# Designing a minibinder against a Sphingomonas HTH iclR-type domain

The surface this binder covers is mostly helical, with a strip of hydrophobic side chains bordered by charged ones. It belongs to an HTH iclR-type domain-containing protein from Sphingomonas, and the 86-residue minibinder lays two helices against it. All structures and binding effects here come from computation, not measurement.

Target sequence: MIRIQAQHQAGGESRLAGIQMAILTLRCMEHYREVAGDHDSALVLLAVVAISAEKFTRSELSEELRSLETPFPRDQLGSCNVSSIAVATGFNRETARRYVNRLIERDVLQRGPDGTIQFTPGYLQSGQIADLLQAQLDTLGRSVSEFLRIGAMTIVED

Starting binder: NNSSSLFFKLAEFFFQFFVDFYEDFVKNGASLEKAEEFKKLLDEFWKEIKKAKDSSDEKELYDKLIKQIEKLNKLIEKLIAEKKKQ

Structure prediction before any mutation:
């Protein structure tokens, strides 16, 4: 089995790896900003994903939903409200509401008749999300290549 | 305070990594190769912060951070130029 293994870095090499990790983190956050409009709306978007997905308890469902080409069954997604989003993001309720409204204006989210917050149908299967995932994978691949180049990671075969 | 975005708080935290690394360069020396890699990464960081500013409601906070990044960029450029003379 081929694995990528992190290696202990001494002194200055450790600092370069830390900086590269920081840039990877910010680039990945930027990809979410591009679909959400701003970084705080992006955090709210991620909170909605997490709250909506918390009902999944079986690996079989997780495997079926791993492909973005397979539409998420809406009856399997949990529901959320501004209060639970506020808790998940650490925003106060008014701030969370403001960013939810921005995502509604962008047609990412919609309100149900009971006041719950849900994804606009088809959004998770949209070209924007496919582009986001590709950008994440490209960024991660480049970062791992850099970590391999500087010795912060190695390829290991068991 | 709590009104600044998570992205900005992380960016400030991560910028401290650059400051600490530069201070180590000054104190303990660094190879030209490490200084140039630092410069490349600082430029990439600057670009990400500039993008974040463009979509932010808190542009003044980002301008302050960007000014600090550009100051550090000038310092590392000077250090690189000095090492190339050696």
């Amino acid at each position: 089995m081929i694995r990528i293994q992190a290696q202990h870095q001494a002194g200055g090499e450790s600092r370069l790896a830390g900086i590269q990790m920081a840039i990877l983190t910010l680039r990945c956050m930027e990809h979410y900003r591009e679909v959400a409009g701003d970084h705080d709306s992006a955090l709210v978007l991620l909170a909605v994903v997490a709250i909506s997905a918390e009902k999944f308890t079986r690996s079989e469902l997780s495997e079926e939903l791993r492909s973005l080409e397979t539409p998420f069954p809406r009856d399997q997604l949990g529901s959320c409200n501004v209060s639970s989003i506020a808790v998940a993001t650490g925003f106060n309720r008014e701030t969370a509401r403001r960013y939810v409204n921005r995502l509604i204006e962008r047609d990412v989210l919609q309100r149900g008749p009971d006041g719950t917050i849900q994804f606009t149908p088809g959004y998770l299967q949209s070209g924007q999300i496919a582009d986001l995932l590709q950008a994440q994978l490209d960024t991660l691949g480049r970062s791992v290549s850099e970590f391999l180049r500087i010795g912060a990671m190695t390829i290991v075969e068991d | 305070n709590n009104s600044s975005s998570l992205f900005f708080k992380l960016a400030e935290f991560f910028f401290q990594f650059f400051v600490d690394f530069y201070e180590d360069f000054v104190k303990n020396g660094a190879s030209l190769e490490k200084a140039e890699e630092f410069k490349k990464l600082l430029d990439e960081f600057w670009k990400e912060i500039k993008k974040a500013k463009d979509s932010s409601d808190e542009k003044e906070l980002y301008d302050k951070l960007i000014k600090q990044i550009e100051k550090l960029n000038k310092l590392i450029e000077k250090l690189i130029a000095e090492k190339k003379k050696q």

Each step mutates the binder and compares the result with the parent sequence, meaning the best design so far.

## 1. S55A

Binder S55, on helix 2, rests against target R33. The S55A variant is predicted to be an improved binder and becomes the parent sequence. Alanine keeps the same contact, so the gain may come from its stronger preference for a helix.

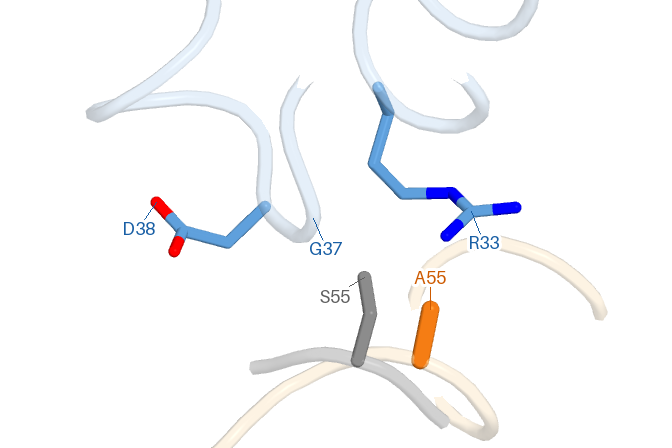
S55A beside target R33, G37 and D38, with the old side chain gray, the new one orange and target residues blue. Throughout, dashed lines are the polar contacts of just the one model drawn; a bond that most other predictions lack is treated as absent in the text.

## 2. A55R

The new A55 also touches target R33. A55R is probably a neutral change for predicted binding, so alanine stays. Arginine forms a salt bridge with target E30 but sits near the positive R33, and binder K51 loses its contact with E30. These effects plausibly cancel.

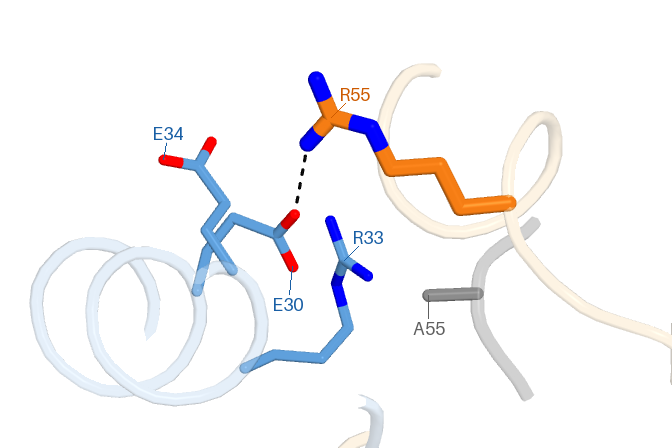
A55R with target E30, R33 and E34.

## 3. D20R

Binder D20, on helix 1, only grazes target R15. With D20R, predicted affinity is lost. The arginine finds no stable partner, and binder K51 again leaves target E30. Even with little direct contact, an acid probably suits the neighborhood of R15 better than another positive charge.

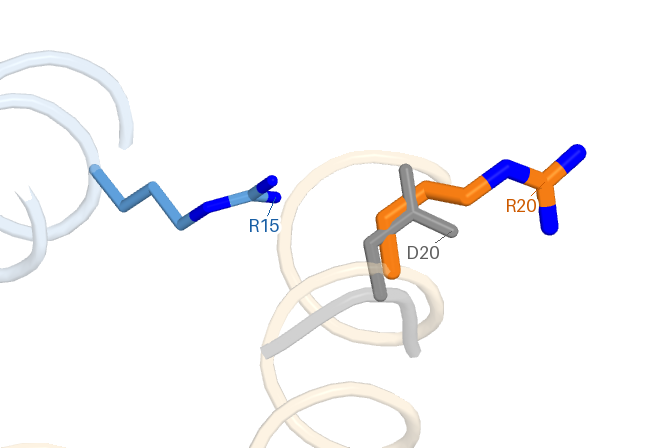
D20R near target R15.

## 4. F45Q

Binder F45, on helix 2, leans on target L26. In predicted binding, the parent sequence beats F45Q by a wide margin. The variant cannot be placed reliably on the target, which suggests that this greasy spot needs a hydrophobic partner rather than a polar amide.

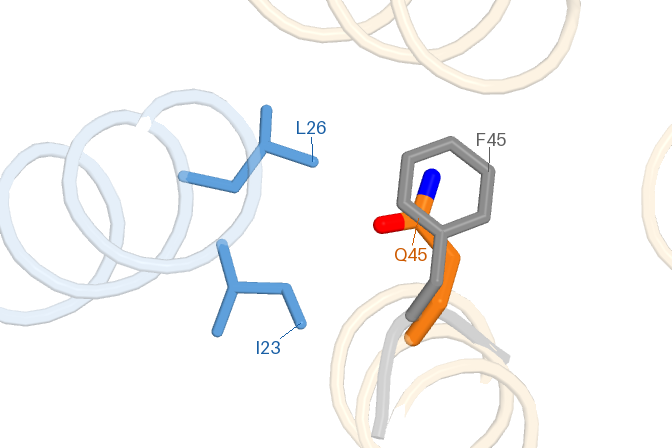
F45Q with target I23 and L26.

## 5. F14L

Binder F14, on helix 1, sits against target A22, T25 and L26. F14L is modelled as a better binder and is carried forward.

Leucine keeps all three contacts while the interface shifts around it. Binder S5 and the L6 backbone now hydrogen bond to target D40, and L6 reaches target T89. Binder L10, L41 and E48 lose contacts with target M29, I23 and R27, respectively. The smaller side chain may let helix 1 settle more comfortably.

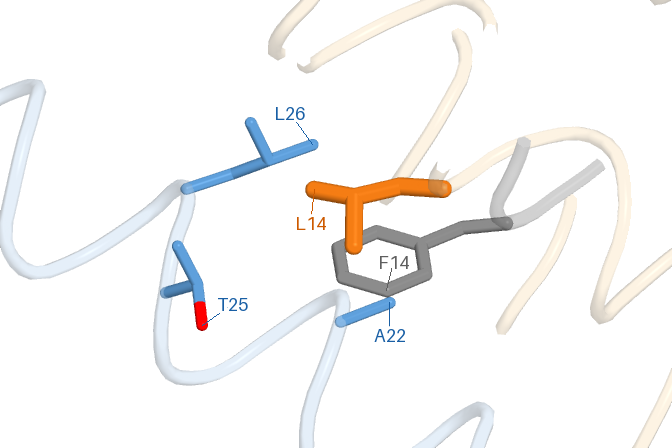
F14L against target A22, T25 and L26.

## 6. F21A

The ring of binder F21, on helix 1, spans target R15, L16 and I19. F21A comes out as a much worse binder in the prediction. Alanine reaches only R15, and although binder E48 regains its salt bridge with target R27, binder S5 and L6 lose contacts. The ring probably anchors the helix by covering L16 and I19.

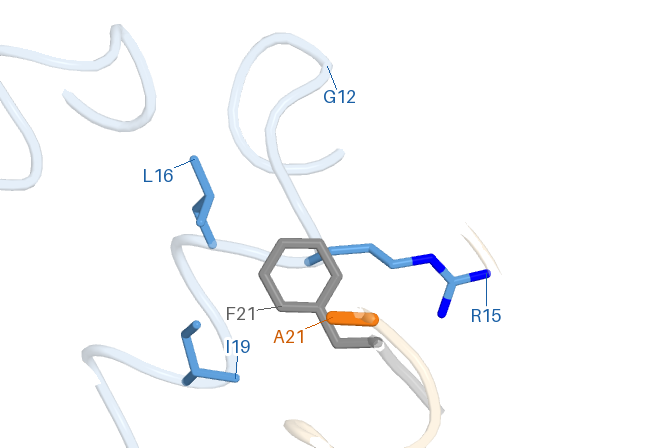
F21A with target G12, R15, L16 and I19.

## 7. E37A

Binder E37, on helix 2, touches target L16, hydrogen bonds to Q20 and forms a salt bridge with R149, despite the nearby negative E146. As a result of E37A, computed affinity falls. Alanine holds none of these contacts, and the salt bridge that binder D20 now has with target R15 also goes. Glutamate's polar interactions apparently outweigh any repulsion from E146.

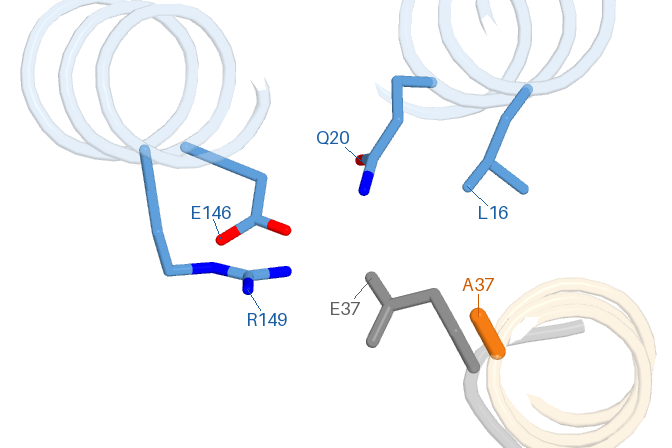
E37A with target L16, Q20, E146 and R149.

## 8. F38Q

Binder F38, on helix 2, just brushes target I19. Against F38Q, the predicted advantage goes overwhelmingly to the parent sequence. No dependable complex emerges, which so light a contact does not explain. F38 may help hold the binder's own helices together.

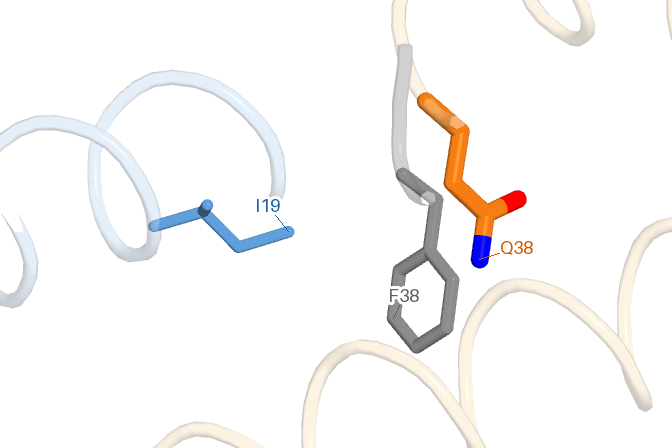
F38Q beside target I19.

## 9. E48D

Binder E48, on helix 2, currently lies against target L26, close to the negative E30. The E48D variant is predicted to be a severely compromised binder, with no convincing position on the target. Aspartate keeps the charge but is shorter and less suited to helices, so it may both lose the L26 contact and unsettle helix 2.

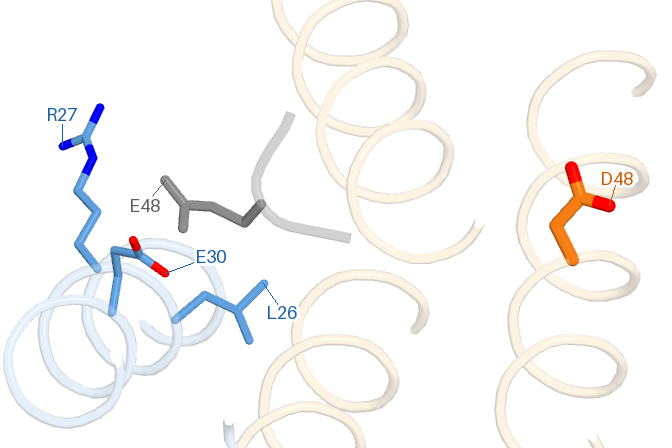
E48D laid onto the parent sequence's pose, with target L26, R27 and E30.

## 10. L6P

Binder L6, at the start of helix 1, contacts target T89, G90 and F91, and its backbone hydrogen bonds to target D40. L6P is scored as an improvement in predicted binding and becomes the parent sequence.

Proline keeps only F91 and has no backbone NH to donate, so the contacts do not explain the gain. It often fits well in a helix's first turn, however, and may stiffen this end of the binder.

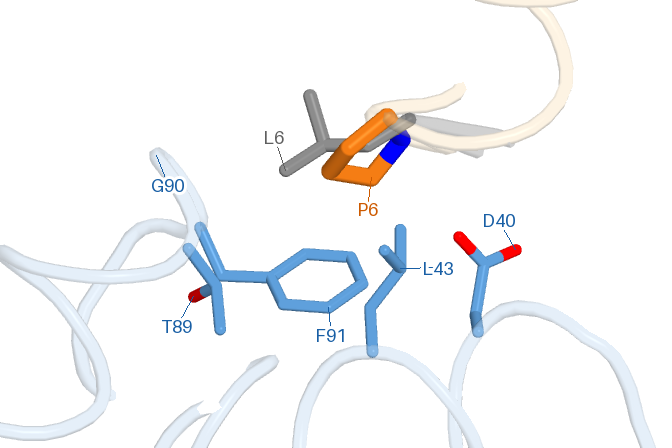
L6P with target D40, L43, T89, G90 and F91.

## 11. S5E

Binder S5, in the loop before helix 1, hydrogen bonds to target D40. With S5E, predicted affinity drops sharply. Glutamate hardly reaches D40, though binder F38 gains contact with target I19. The likely problem is replacing a small hydrogen bond donor with a negative charge beside another acid.

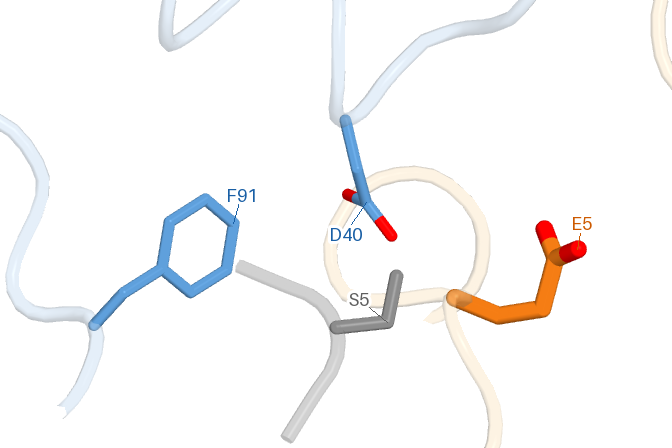
S5E near target D40 and F91.

## 12. L41W

Binder L41, on helix 2, nestles against target I19, Q20 and I23. Between L41W and the parent sequence, the prediction favors the parent. Tryptophan keeps all three contacts and binder F38 gains one with target I19, so the contacts alone give no reason. The large ring may simply fit less well.

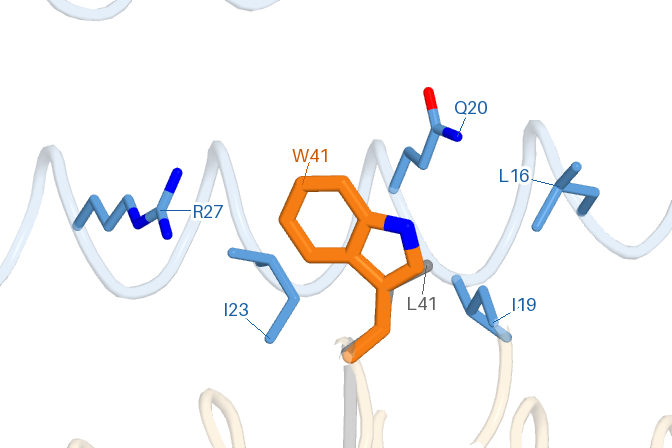
L41W with target L16, I19, Q20, I23 and R27.

## 13. L41Q

L41Q changes the same leucine, which lies on target I19, Q20 and I23. This variant is expected to be a weaker binder. Glutamine keeps the two isoleucines but loses Q20. Binder E44 picks up target I23, while binder A55 leaves target D38. Together with tryptophan, this suggests the site prefers a medium-sized, nonpolar side chain.

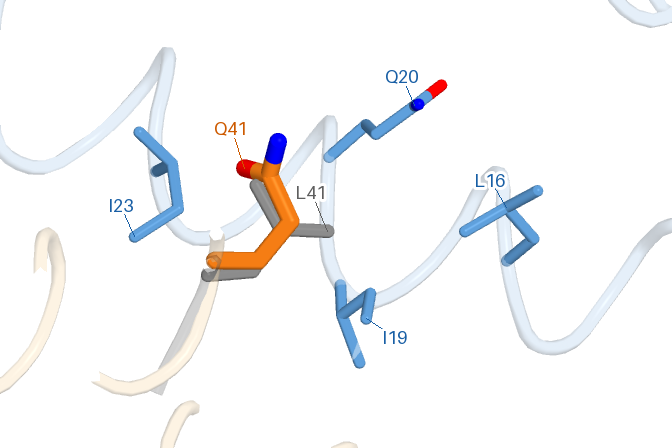
L41Q with target L16, I19, Q20 and I23.

## 14. E44Q

Binder E44, on helix 2, forms a salt bridge with target R27. E44Q makes about no difference to predicted binding, so glutamate stays. Glutamine hydrogen bonds to the same arginine, and a neutral polar partner appears to be enough.

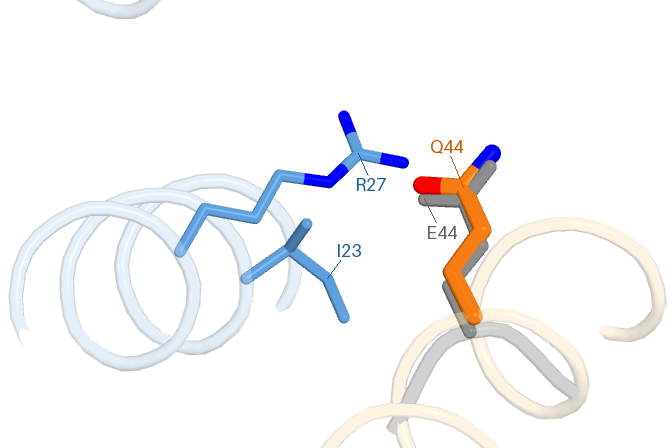
E44Q with target I23 and R27.

## 15. L14I

Binder L14 contacts target A22, T25 and L26. As a result of L14I, modelled affinity decreases. Isoleucine loses T25, and binder F18 loses target I23. Shape seems to matter here: phenylalanine may be too bulky, while isoleucine has leucine's size but branches closer to the backbone.

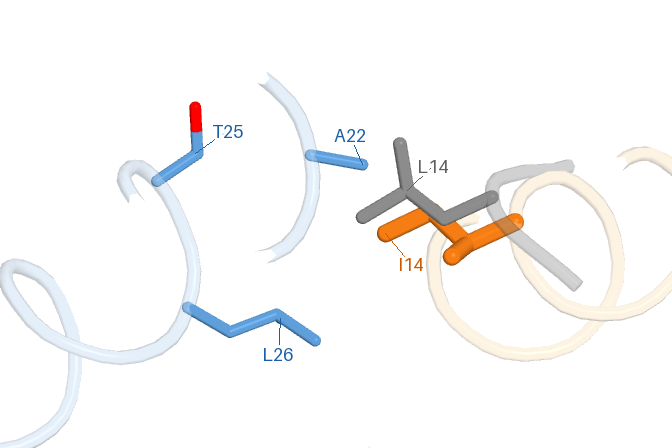
L14I against target A22, T25 and L26.

## 16. F18W

Binder F18, on helix 1, covers target I19 and I23. In predicted binding, the parent sequence is far ahead of F18W. The variant has no trustworthy docked arrangement, perhaps because the larger ring cannot fit between the helices.

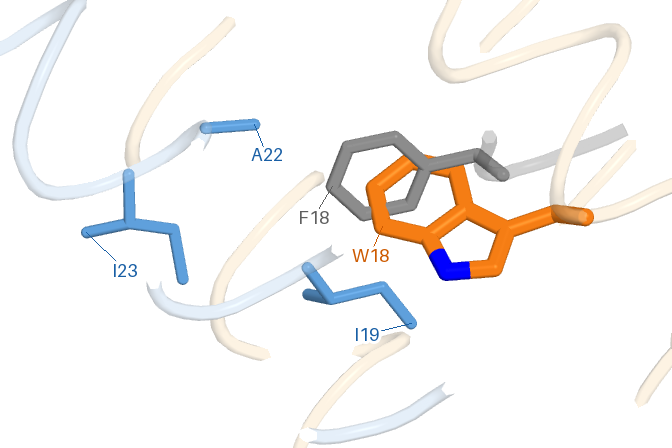
F18W with target I19, A22 and I23.

## What this target wants from a binder

The best design carries L6P/F14L/S55A. It is predicted to bind far better than the start, with a confidently modelled interface.

Final binder: NNSSSPFFKLAEFLFQFFVDFYEDFVKNGASLEKAEEFKKLLDEFWKEIKKAKDASDEKELYDKLIKQIEKLNKLIEKLIAEKKKQ

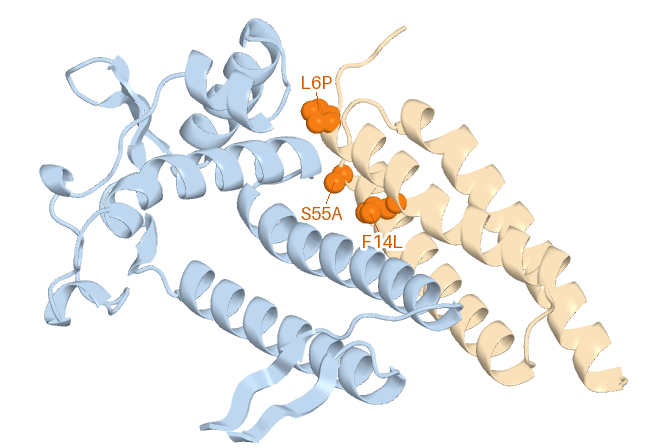
The final complex, with the target pale blue, the binder pale orange and side chains that differ from the start as orange spheres.

The predictions favor closely fitted hydrophobic side chains along target L16, I19, A22, I23 and L26. On the binder, that means leucine at 14 and 41 and phenylalanine at 18, 21 and 45, plus F38, which may support the fold. Binder F7 also covers target L26, M29 and H39, but is never varied.

Around that strip, they favor binder S5 as a hydrogen bond donor to target D40, proline at the start of helix 1 and alanine at 55, where arginine does about as well. Binder E37 suits target Q20 and R149, position 48 prefers glutamate's length, and position 44 accepts glutamate or glutamine opposite target R27.

They disfavor glutamine in place of the hydrophobic residues tested, tryptophan at 18 or 41, isoleucine at 14, alanine at 21 or 37, and like charges facing target R15 or D40.